# Side-chain swaps in a minibinder against a MarR family regulator

The target is a bacterial EPS-associated transcriptional regulator of the MarR family. Its binding site is an extended helical surface where aromatic and aliphatic side chains lie among charged ones.

Target sequence: MDDVLRYKLLKLLSNKPAMSQRAMATSLGLSLGKINYALKALIEKGFIKAEEFYNSDNKRAYSYILTPEGIEEKANVTLRYFKRKMKEYEQLQKELEYLKNEVRIIENGTTANGKDE

Starting binder sequence: SLAEELLEIAEEYLAEFEALLELLREMAKSPGGSKKQKKEVKELLAAFESMQAYLKEKAKEFKEEIEKERQ

Predicted structure:
């Protein structure tokens, strides 16, 4: 499970712990099976707990409550994601500076040689 | 033209960047987290804002180069 999905699920559940899996799937634009798998992974890691309750129709439902470890993980996963993105942008910056320098060197050489005509 | 291609790349990254900055600012407003986490959020926000300024400056430079090419 990628860090963006993990963050979005932990954020969604911190706001709406009683949200159905179907509603989560709709909200995130994912399949119900992918949501079910992701929730099981979060439970296995100890980041959320499933708590049973009865809804307004007296039917069994589940609430997914962030553990203290889950609250910490929400922050950690976001920080990991942004650290990776910053490294990508730093690499882009280096590439842009390199290309600018290469173009300048070629233009100066081409300009000097081209005037011989 | 290379300037046109570089501008398109820069603008594409700037569009993605706005969404990332919004998320990072929301995270910075959230209470909680360790002292280390709060420091990392602050440092990342400053770094992302600096990179945004860099990309905006580069986009401006590419636009000026394109204008020179059309004259």
């Amino acid at each position: 499970m990628d860090d963006v999905l993990r963050y979005k699920l932990l954020k969604l559940l911190s706001n709406k712990p009683a949200m159905s899996q179907r509603a989560m799937a709709t909200s995130l634009g994912l399949s119900l099976g992918k949501i079910n798998y992701a929730l099981k992974a979060l439970i296995e890691k100890g980041f959320i707990k499933a708590e049973e309750f009865y809804n307004s129709d007296n039917k069994r439902a589940y609430s997914y409550i962030l553990t203290p470890e889950g609250i910490e993980e929400k922050a950690n996963v976001t920080l990991r994601y942004f650290k990776r993105k910053m490294k990508e942008y730093e690499q882009l910056q280096k590439e842009l500076e390199y290309l600018k320098n290469e173009v300048r060197i070629i233009e100066n050489g081409t300009t000097a040689n081209g005037k011989d005509e | 033209s290379l300037a046109e291609e570089l501008l398109e790349i820069a603008e594409e990254y700037l569009a993605e960047f706005e969404a990332l900055l919004e998320l990072l600012r929301e995270m910075a407003k959230s209470p909680g987290g360790s002292k280390k986490q709060k420091k990392e959020v602050k440092e990342l926000l400053a770094a992302f804002e600096s990179m945004q300024a860099y990309l905006k400056e580069k986009a401006k430079e590419f636009k000026e180069e394109i204008e020179k090419e059309r004259q």

The 71-residue binder has two helices joined by a loop, and both helices meet the target around its Phe82 and Tyr89. All structures and binding effects described here are computed predictions, not measurements. Each variant makes one or more swaps in the template, the best binder up to that point, and is compared with it.

## Helix 1 near the loop

Variant 1 carries L24F/M27W. Binder Leu24 rests on target Phe82, and binder Met27 on target Ala75, Thr78 and Leu79. When the pair is introduced, predicted binding holds steady, and the template is kept. Both rings meet the same partners as before, while binder Glu26 loses its salt bridge to target Lys11. The added bulk appears to bring no net benefit.

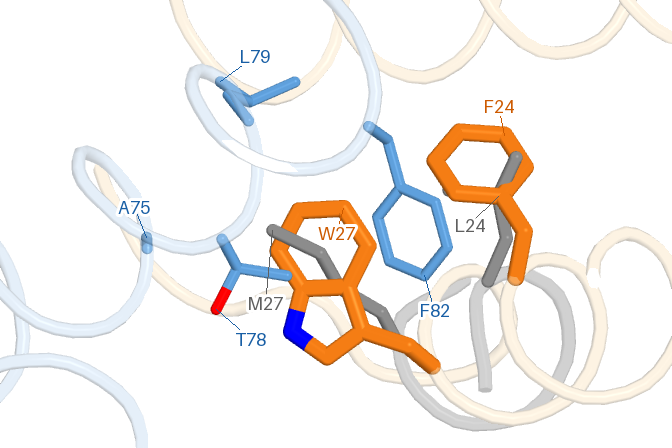
L24F/M27W beside target Ala75, Thr78, Leu79 and Phe82, with old side chains gray, new ones orange and target residues blue. Each close-up shows one of several predicted models, with close polar atoms joined by dashes; the text goes by what most predictions agree on, which may be fewer bonds.

Variant 2 changes the binder by L23E, replacing a leucine that touches target Tyr7 and Phe82. What follows is stronger predicted binding, and this becomes the template. The glutamate keeps both contacts, hydrogen-bonds to Tyr7 and takes over the salt bridge to target Lys11 from binder Glu26. It probably suits this spot because its methylenes can lie against a ring while its carboxylate finds polar partners.

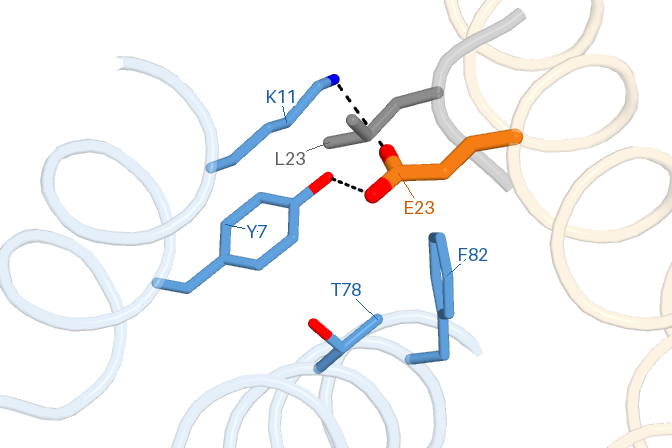
L23E beside target Tyr7, Lys11, Thr78 and Phe82.

## Along helix 2

Variant 3 carries L44I/Y54N. Binder Leu44 contacts target Phe82 and Lys83, while binder Tyr54 lies against target Gln93 and hydrogen-bonds to target Glu97. With these swaps present, the binder's hold is expected to loosen, so they are dropped. Isoleucine adds a contact with target Met86, but asparagine bonds only to Gln93. Its shorter reach may be the cost, although the isoleucine's branching could also contribute.

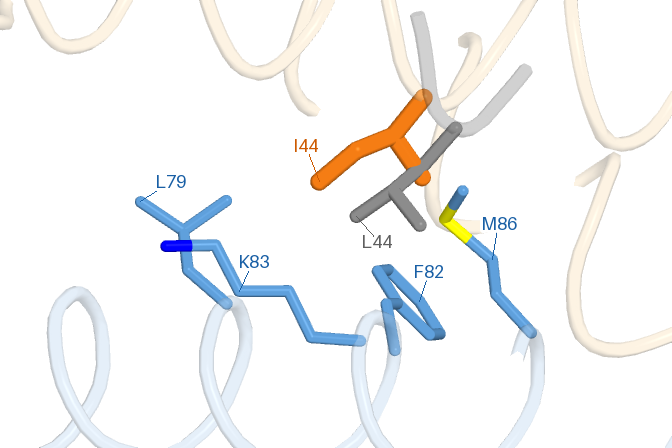
L44I beside target Leu79, Phe82, Lys83 and Met86.

Variant 4 combines A47I/E61D/F62I. Binder Ala47 touches target Met86, while binder Glu61 and Phe62 only graze target Lys100 and Leu96, respectively. The direction of predicted binding is downward, and the template stands. Binder Ile47 still meets Met86, but the other new residues have no stable partner. Several contacts with target Tyr89 also disappear, including a hydrogen bond from binder Glu16, suggesting a disturbed central fit.

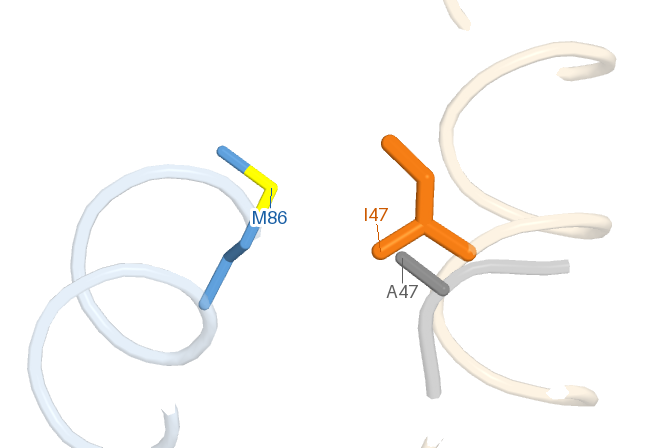
A47I beside target Met86.

## Around target Phe82, Met86 and Tyr89

Variant 5 makes the swap E23M, replacing the glutamate that engages target Tyr7, Lys11 and Phe82. When it enters the template, modelled binding declines, so glutamate stays. Methionine retains only the Phe82 contact. The result points to the hydrogen bond and salt bridge as the source of glutamate's advantage.

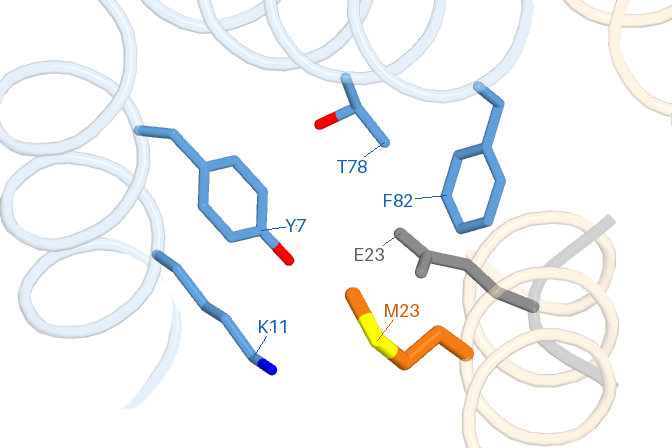
E23M beside target Tyr7, Lys11, Thr78 and Phe82.

Variant 6 alters the binder by A47K, at the alanine touching target Met86. No net effect on binding is predicted, and the swap is not kept. Lysine meets the same methionine and forms no salt bridge, so its charge presumably remains in solvent.

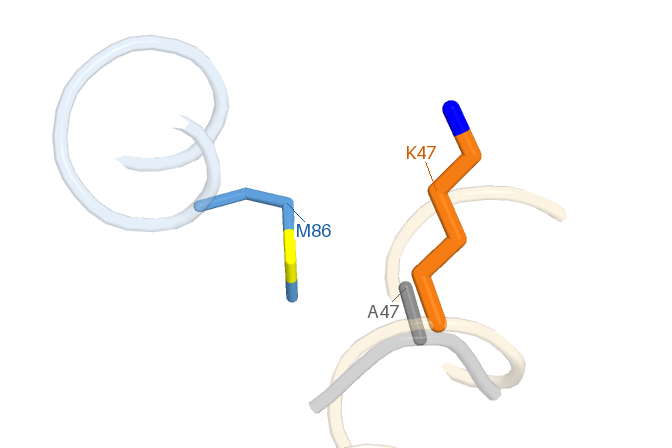
A47K beside target Met86.

Variant 7 carries Y13K, replacing a tyrosine that lies against target Tyr89 and Leu92. With lysine present, the binder's grip is predicted to hold, and the template is unchanged. Lysine keeps only the Tyr89 contact, but binder Leu6 and Ile9 now reach target Leu96 and Leu92, respectively, which may compensate.

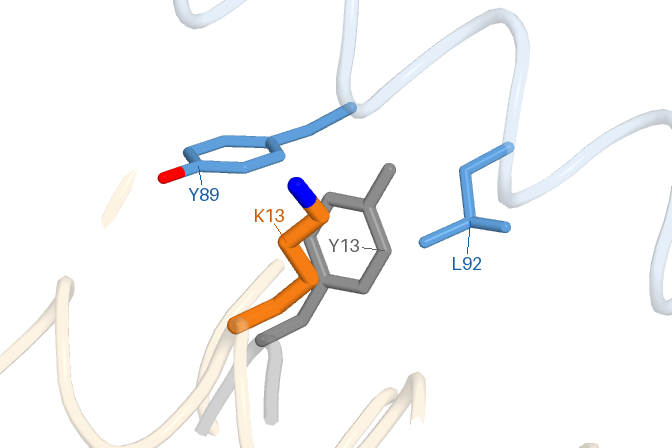
Y13K beside target Tyr89 and Leu92.

Variant 8 combines Y13K/L20A/G33V. Binder Tyr13 touches target Tyr89 and Leu92, binder Leu20 touches target Phe82 and Tyr89, and Gly33 in the binder's loop has no lasting partner. Predicted binding moves upward, and all three swaps enter the template. The new alanine keeps Phe82, the valine makes no stable contact, and the lysine meets Tyr89 while sitting near the like charge of target Lys85. Since Y13K alone is neutral, the gain probably involves the other swaps, but the contacts do not explain it.

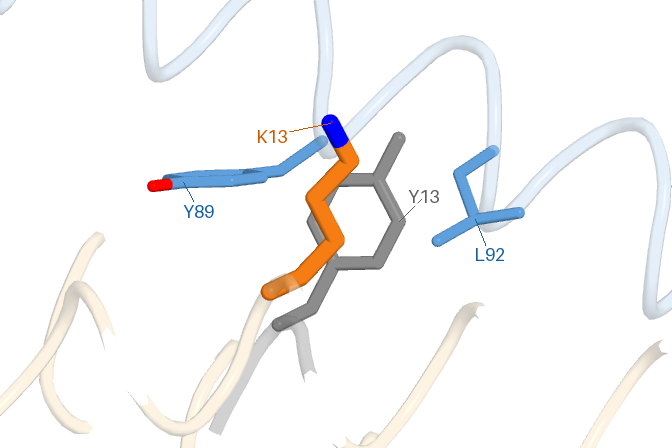
The Y13K swap of this variant beside target Tyr89 and Leu92.

Variant 9 carries M51F/Y54E/L55F. Binder Met51 contacts target Met86, Tyr89, Glu90 and Gln93; binder Tyr54 engages target Gln93 and Glu97; and binder Leu55 brushes target Leu92 and Leu96. When the swaps are introduced, predicted binding declines sharply, and they are discarded. Both phenylalanines lie against the target, but the glutamate loses the hydrogen bond to Glu97. An acid near that acidic residue may be unfavorable, and the two rings may crowd the interface.

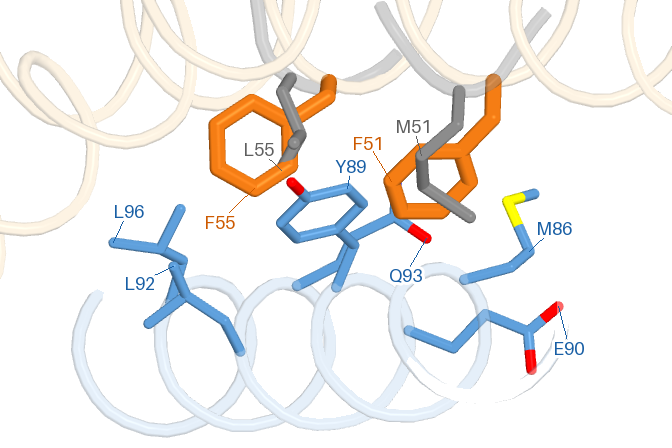
M51F/L55F beside target Met86, Tyr89, Glu90, Leu92, Gln93 and Leu96, with the old binder laid onto the new pose.

## The face of helix 1

Variant 10 changes the binder by E16H/E23L/M27T. Binder Glu16 forms a salt bridge with target Lys85 and a hydrogen bond with target Tyr89. Binder Glu23 engages target Tyr7, Lys11 and Phe82, and binder Met27 covers target Ala75 and Thr78. The predicted consequence is impaired binding, so the template stays. Histidine finds no stable partner, leucine keeps only Phe82, and threonine only Thr78. Losing the polar bonds of both glutamates is a likely cause.

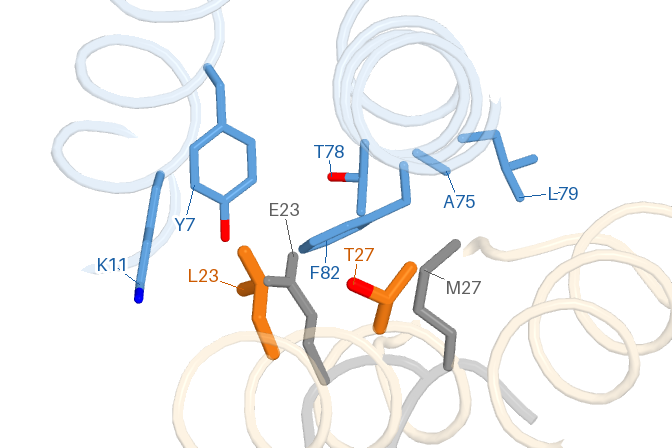
E23L/M27T beside target Tyr7, Lys11, Ala75, Thr78, Leu79 and Phe82.

Variant 11 carries I9L/A20M/E23I. Binder Ile9 touches target Leu92, binder Ala20 touches target Phe82, and binder Glu23 bonds to target Tyr7 and Lys11. With these swaps in place, the modelled hold loosens, and none is retained. Methionine reaches farther, to target Lys85 and Tyr89, but leucine only skims Leu92 and isoleucine meets Phe82 alone. The added packing apparently fails to offset these losses.

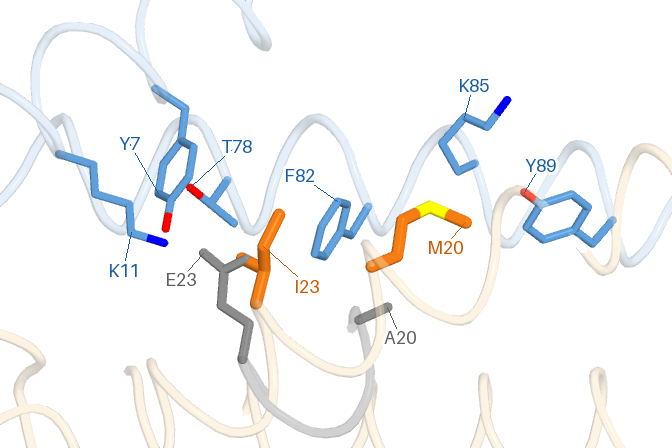
A20M/E23I beside target Tyr7, Lys11, Phe82, Lys85 and Tyr89.

## Helix 2 and its neighbors on helix 1

Variant 12 applies A47K to the current template, where binder Ala47 still touches target Met86. Predicted binding moves in neither direction, and alanine stays. Lysine again preserves the contact without gaining a partner, consistent with a partly exposed position.

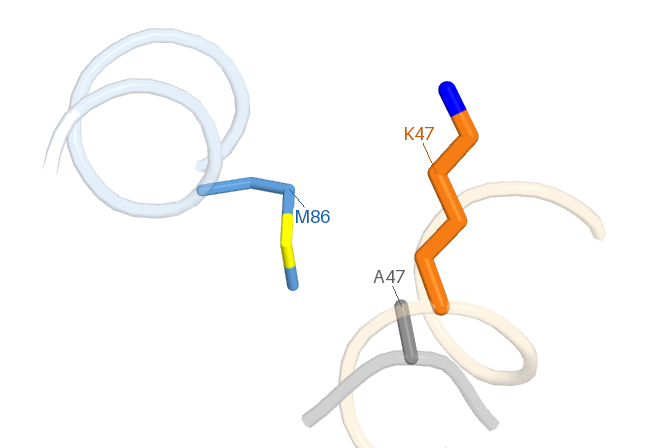
A47K in the current template, beside target Met86.

Variant 13 carries Q37R/A47G. Binder Gln37 hydrogen-bonds to target Asn76 and rests on target Leu79, while binder Ala47 meets target Met86. When the pair is introduced, computed binding falls steeply, and the template is kept. Arginine preserves the glutamine's contacts and adds a salt bridge to target Glu72, whereas glycine scarcely reaches Met86. These contacts hardly explain so large a loss, though glycine may destabilize helix 2.

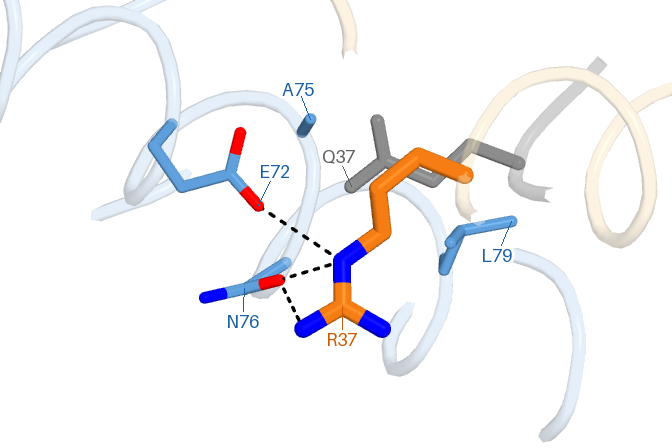
Q37R beside target Glu72, Ala75, Asn76 and Leu79.

Variant 14 alters the binder by E23M/L44Y/Y54R. Binder Glu23 bonds to target Tyr7 and Lys11, binder Leu44 sits against target Phe82 and Lys83, and binder Tyr54 bonds to target Glu97. A large impairment of predicted binding follows, and the swaps are dropped. Methionine cannot supply the glutamate's polar bonds, and arginine only grazes target Gln93. The new tyrosine touches more of the target, but binder Glu40 loses its salt bridge to Lys83. Polar losses at several sites probably add up.

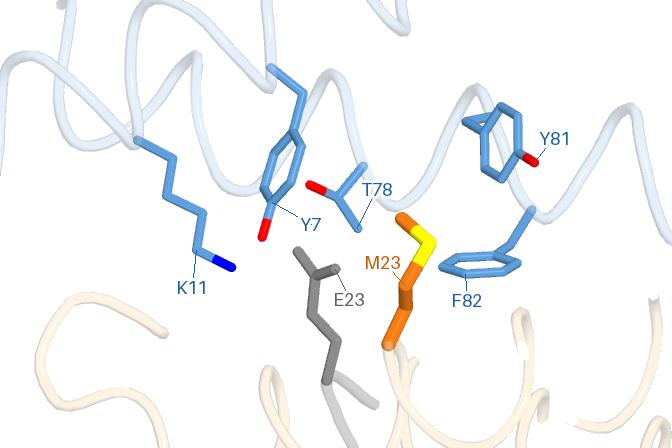
E23M beside target Tyr7, Lys11, Thr78, Tyr81 and Phe82.

Variant 15 combines L44Y/A47M/K58Y. Binder Leu44 and Ala47 cover target Phe82, Lys83 and Met86, while binder Lys58 pairs with target Glu97 near target Lys100. With all three present, the hold is predicted to weaken, and the template stands. Binder Met47 keeps Met86, binder Tyr44 exchanges Phe82 for target Leu79, and binder Tyr58 touches Lys100 and bonds to the backbone of target Leu96. These contacts may be poor substitutes for the salt bridge and the packing against Phe82.

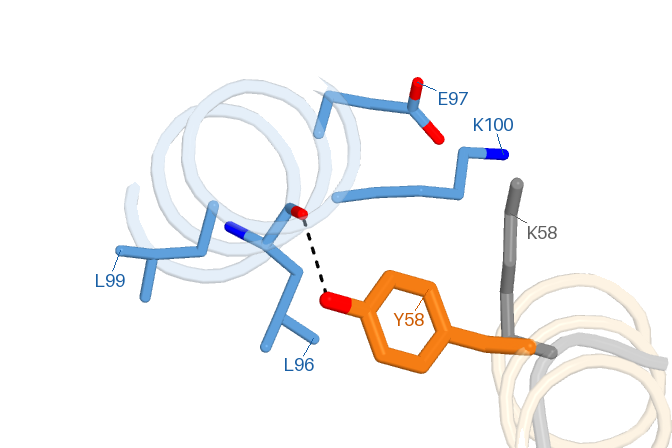
K58Y beside target Leu96, Glu97, Leu99 and Lys100, with the old binder laid onto the new pose.

Variant 16 carries F17I/M51L. Binder Phe17 touches target Tyr89, and binder Met51 spans target Met86, Tyr89, Glu90 and Gln93. On balance, predicted binding stays level, and neither swap is adopted. Both new residues meet Tyr89, and leucine also keeps Glu90. Branched hydrophobic side chains therefore seem adequate at these positions.

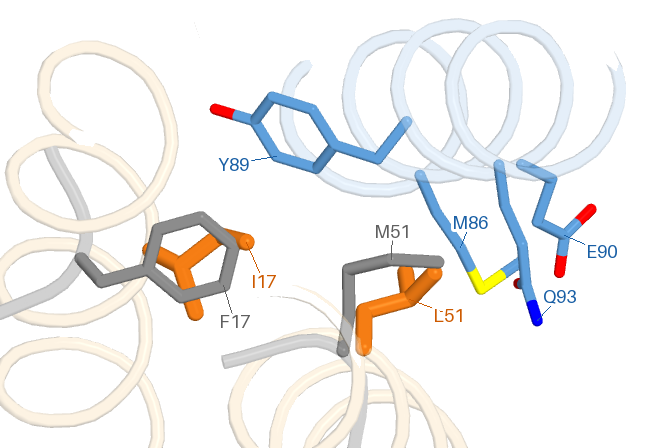
F17I/M51L beside target Met86, Tyr89, Glu90 and Gln93.

Variant 17 carries M27S/F48Q/K58A. Binder Met27 contacts target Ala75 and Thr78, binder Phe48 nestles among target Phe82, Met86 and Tyr89, and binder Lys58 pairs with target Glu97. When these swaps are introduced, predicted binding drops sharply, and the template is retained. The complex cannot be modelled reliably, so the new contacts are unknown. Removing two hydrophobic side chains and a salt-bridge partner together plausibly leaves too little to seat the binder.

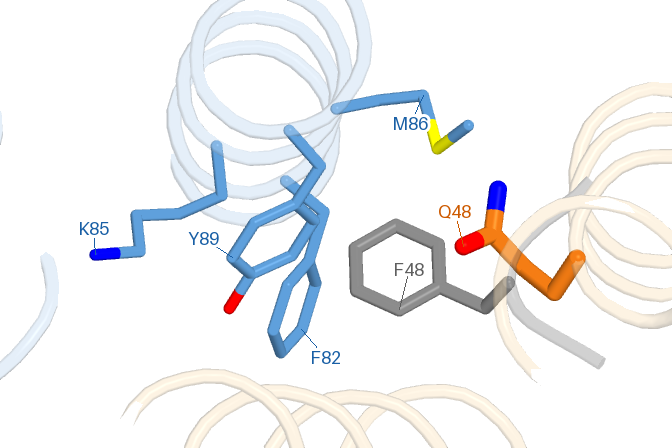
F48Q beside target Phe82, Lys85, Met86 and Tyr89, with the variant laid onto the template's pose.

Variant 18 changes the binder by Q37R/F48Y/F62M. Binder Gln37 meets target Asn76 and Leu79, binder Phe48 lies among target Phe82, Met86 and Tyr89, and binder Phe62 touches target Leu96. Weaker binding is predicted, and the swaps are set aside. Arginine again pairs with target Glu72, and tyrosine adds a hydrogen bond to the Phe82 backbone. However, methionine has no stable partner and binder Glu40 loses its salt bridge to target Lys83, which may outweigh those additions.

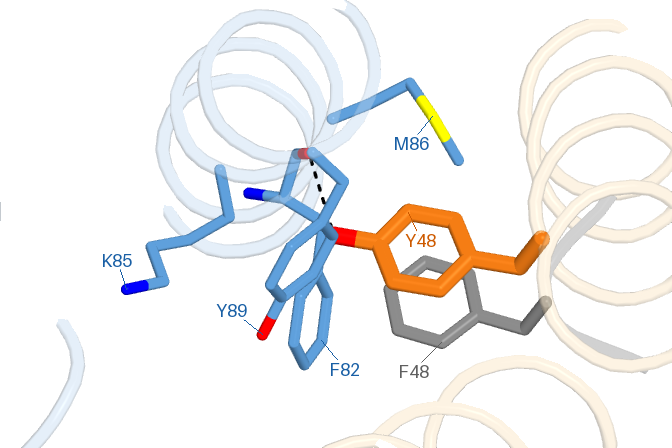
F48Y beside target Phe82, Lys85, Met86 and Tyr89.

## Helix 1 and the loop

Variant 19 carries F17V/G32N. Binder Phe17 rests on target Tyr89, and Gly32 in the binder's loop just brushes target Ile71. With both swaps present, the hold is predicted to tighten, and this becomes the template. Valine keeps Tyr89, asparagine settles against Ile71, and binder Lys13 and Leu44 gain target Leu92 and Leu79, respectively. The loop contact, a closer fit allowed by the smaller valine, or both may be responsible.

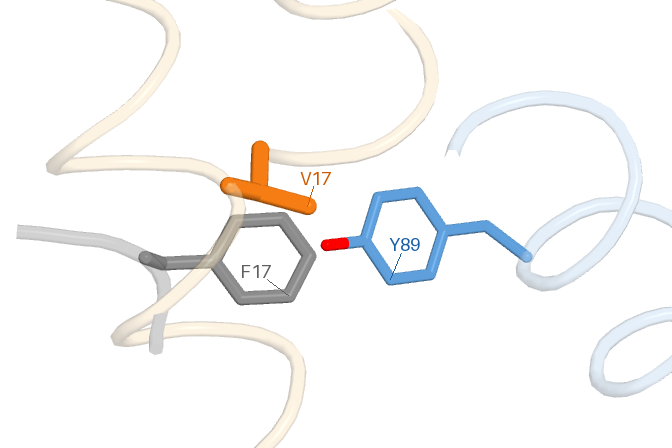
F17V beside target Tyr89.

## The whole interface

Variant 19 is the best design overall. It carries Y13K/F17V/L20A/L23E/G32N/G33V and is predicted to bind far better than the start.

Final binder sequence: SLAEELLEIAEEKLAEVEAALEELREMAKSPNVSKKQKKEVKELLAAFESMQAYLKEKAKEFKEEIEKERQ

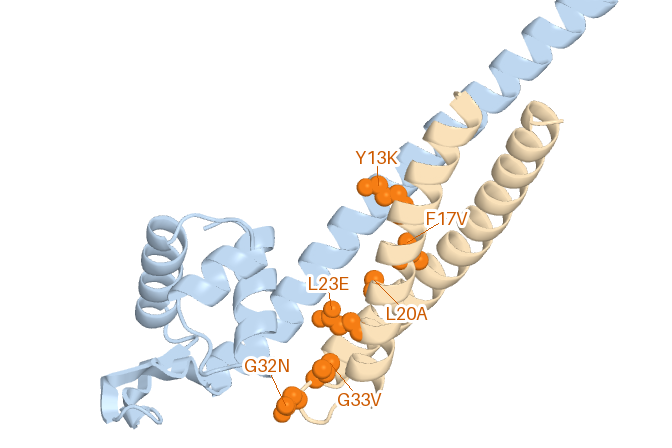
The final complex, with the target pale blue, the binder pale orange and side chains that differ from the start as orange spheres.

The predictions favor a hydrophobic center, in which binder Leu24, Met27, Leu44, Phe48 and Met51 cover the target surface around Leu79, Phe82, Met86 and Tyr89. Around it they favor matched polar groups. The best-supported is glutamate at binder position 23, facing target Tyr7 and Lys11, where single swaps show leucine and methionine to be inferior. Combined swaps also suggest keeping binder Glu16 for target Lys85 and Tyr89, binder Glu40 for target Lys83, and binder Tyr54 and Lys58 for target Glu97.

Small side chains at binder positions 17 and 20 are favored together with the loop swaps, although their separate contributions are unresolved. Binder positions 13 and 47 tolerate lysine. The predictions disfavor combinations that make the center polar, remove the surrounding polar bonds, or give the binder arginine at 37, tyrosine at 44 or glycine at 47. Larger side chains and extra contacts do not reliably improve predicted binding, so the safer course is to keep the center hydrophobic and its polar neighbors paired.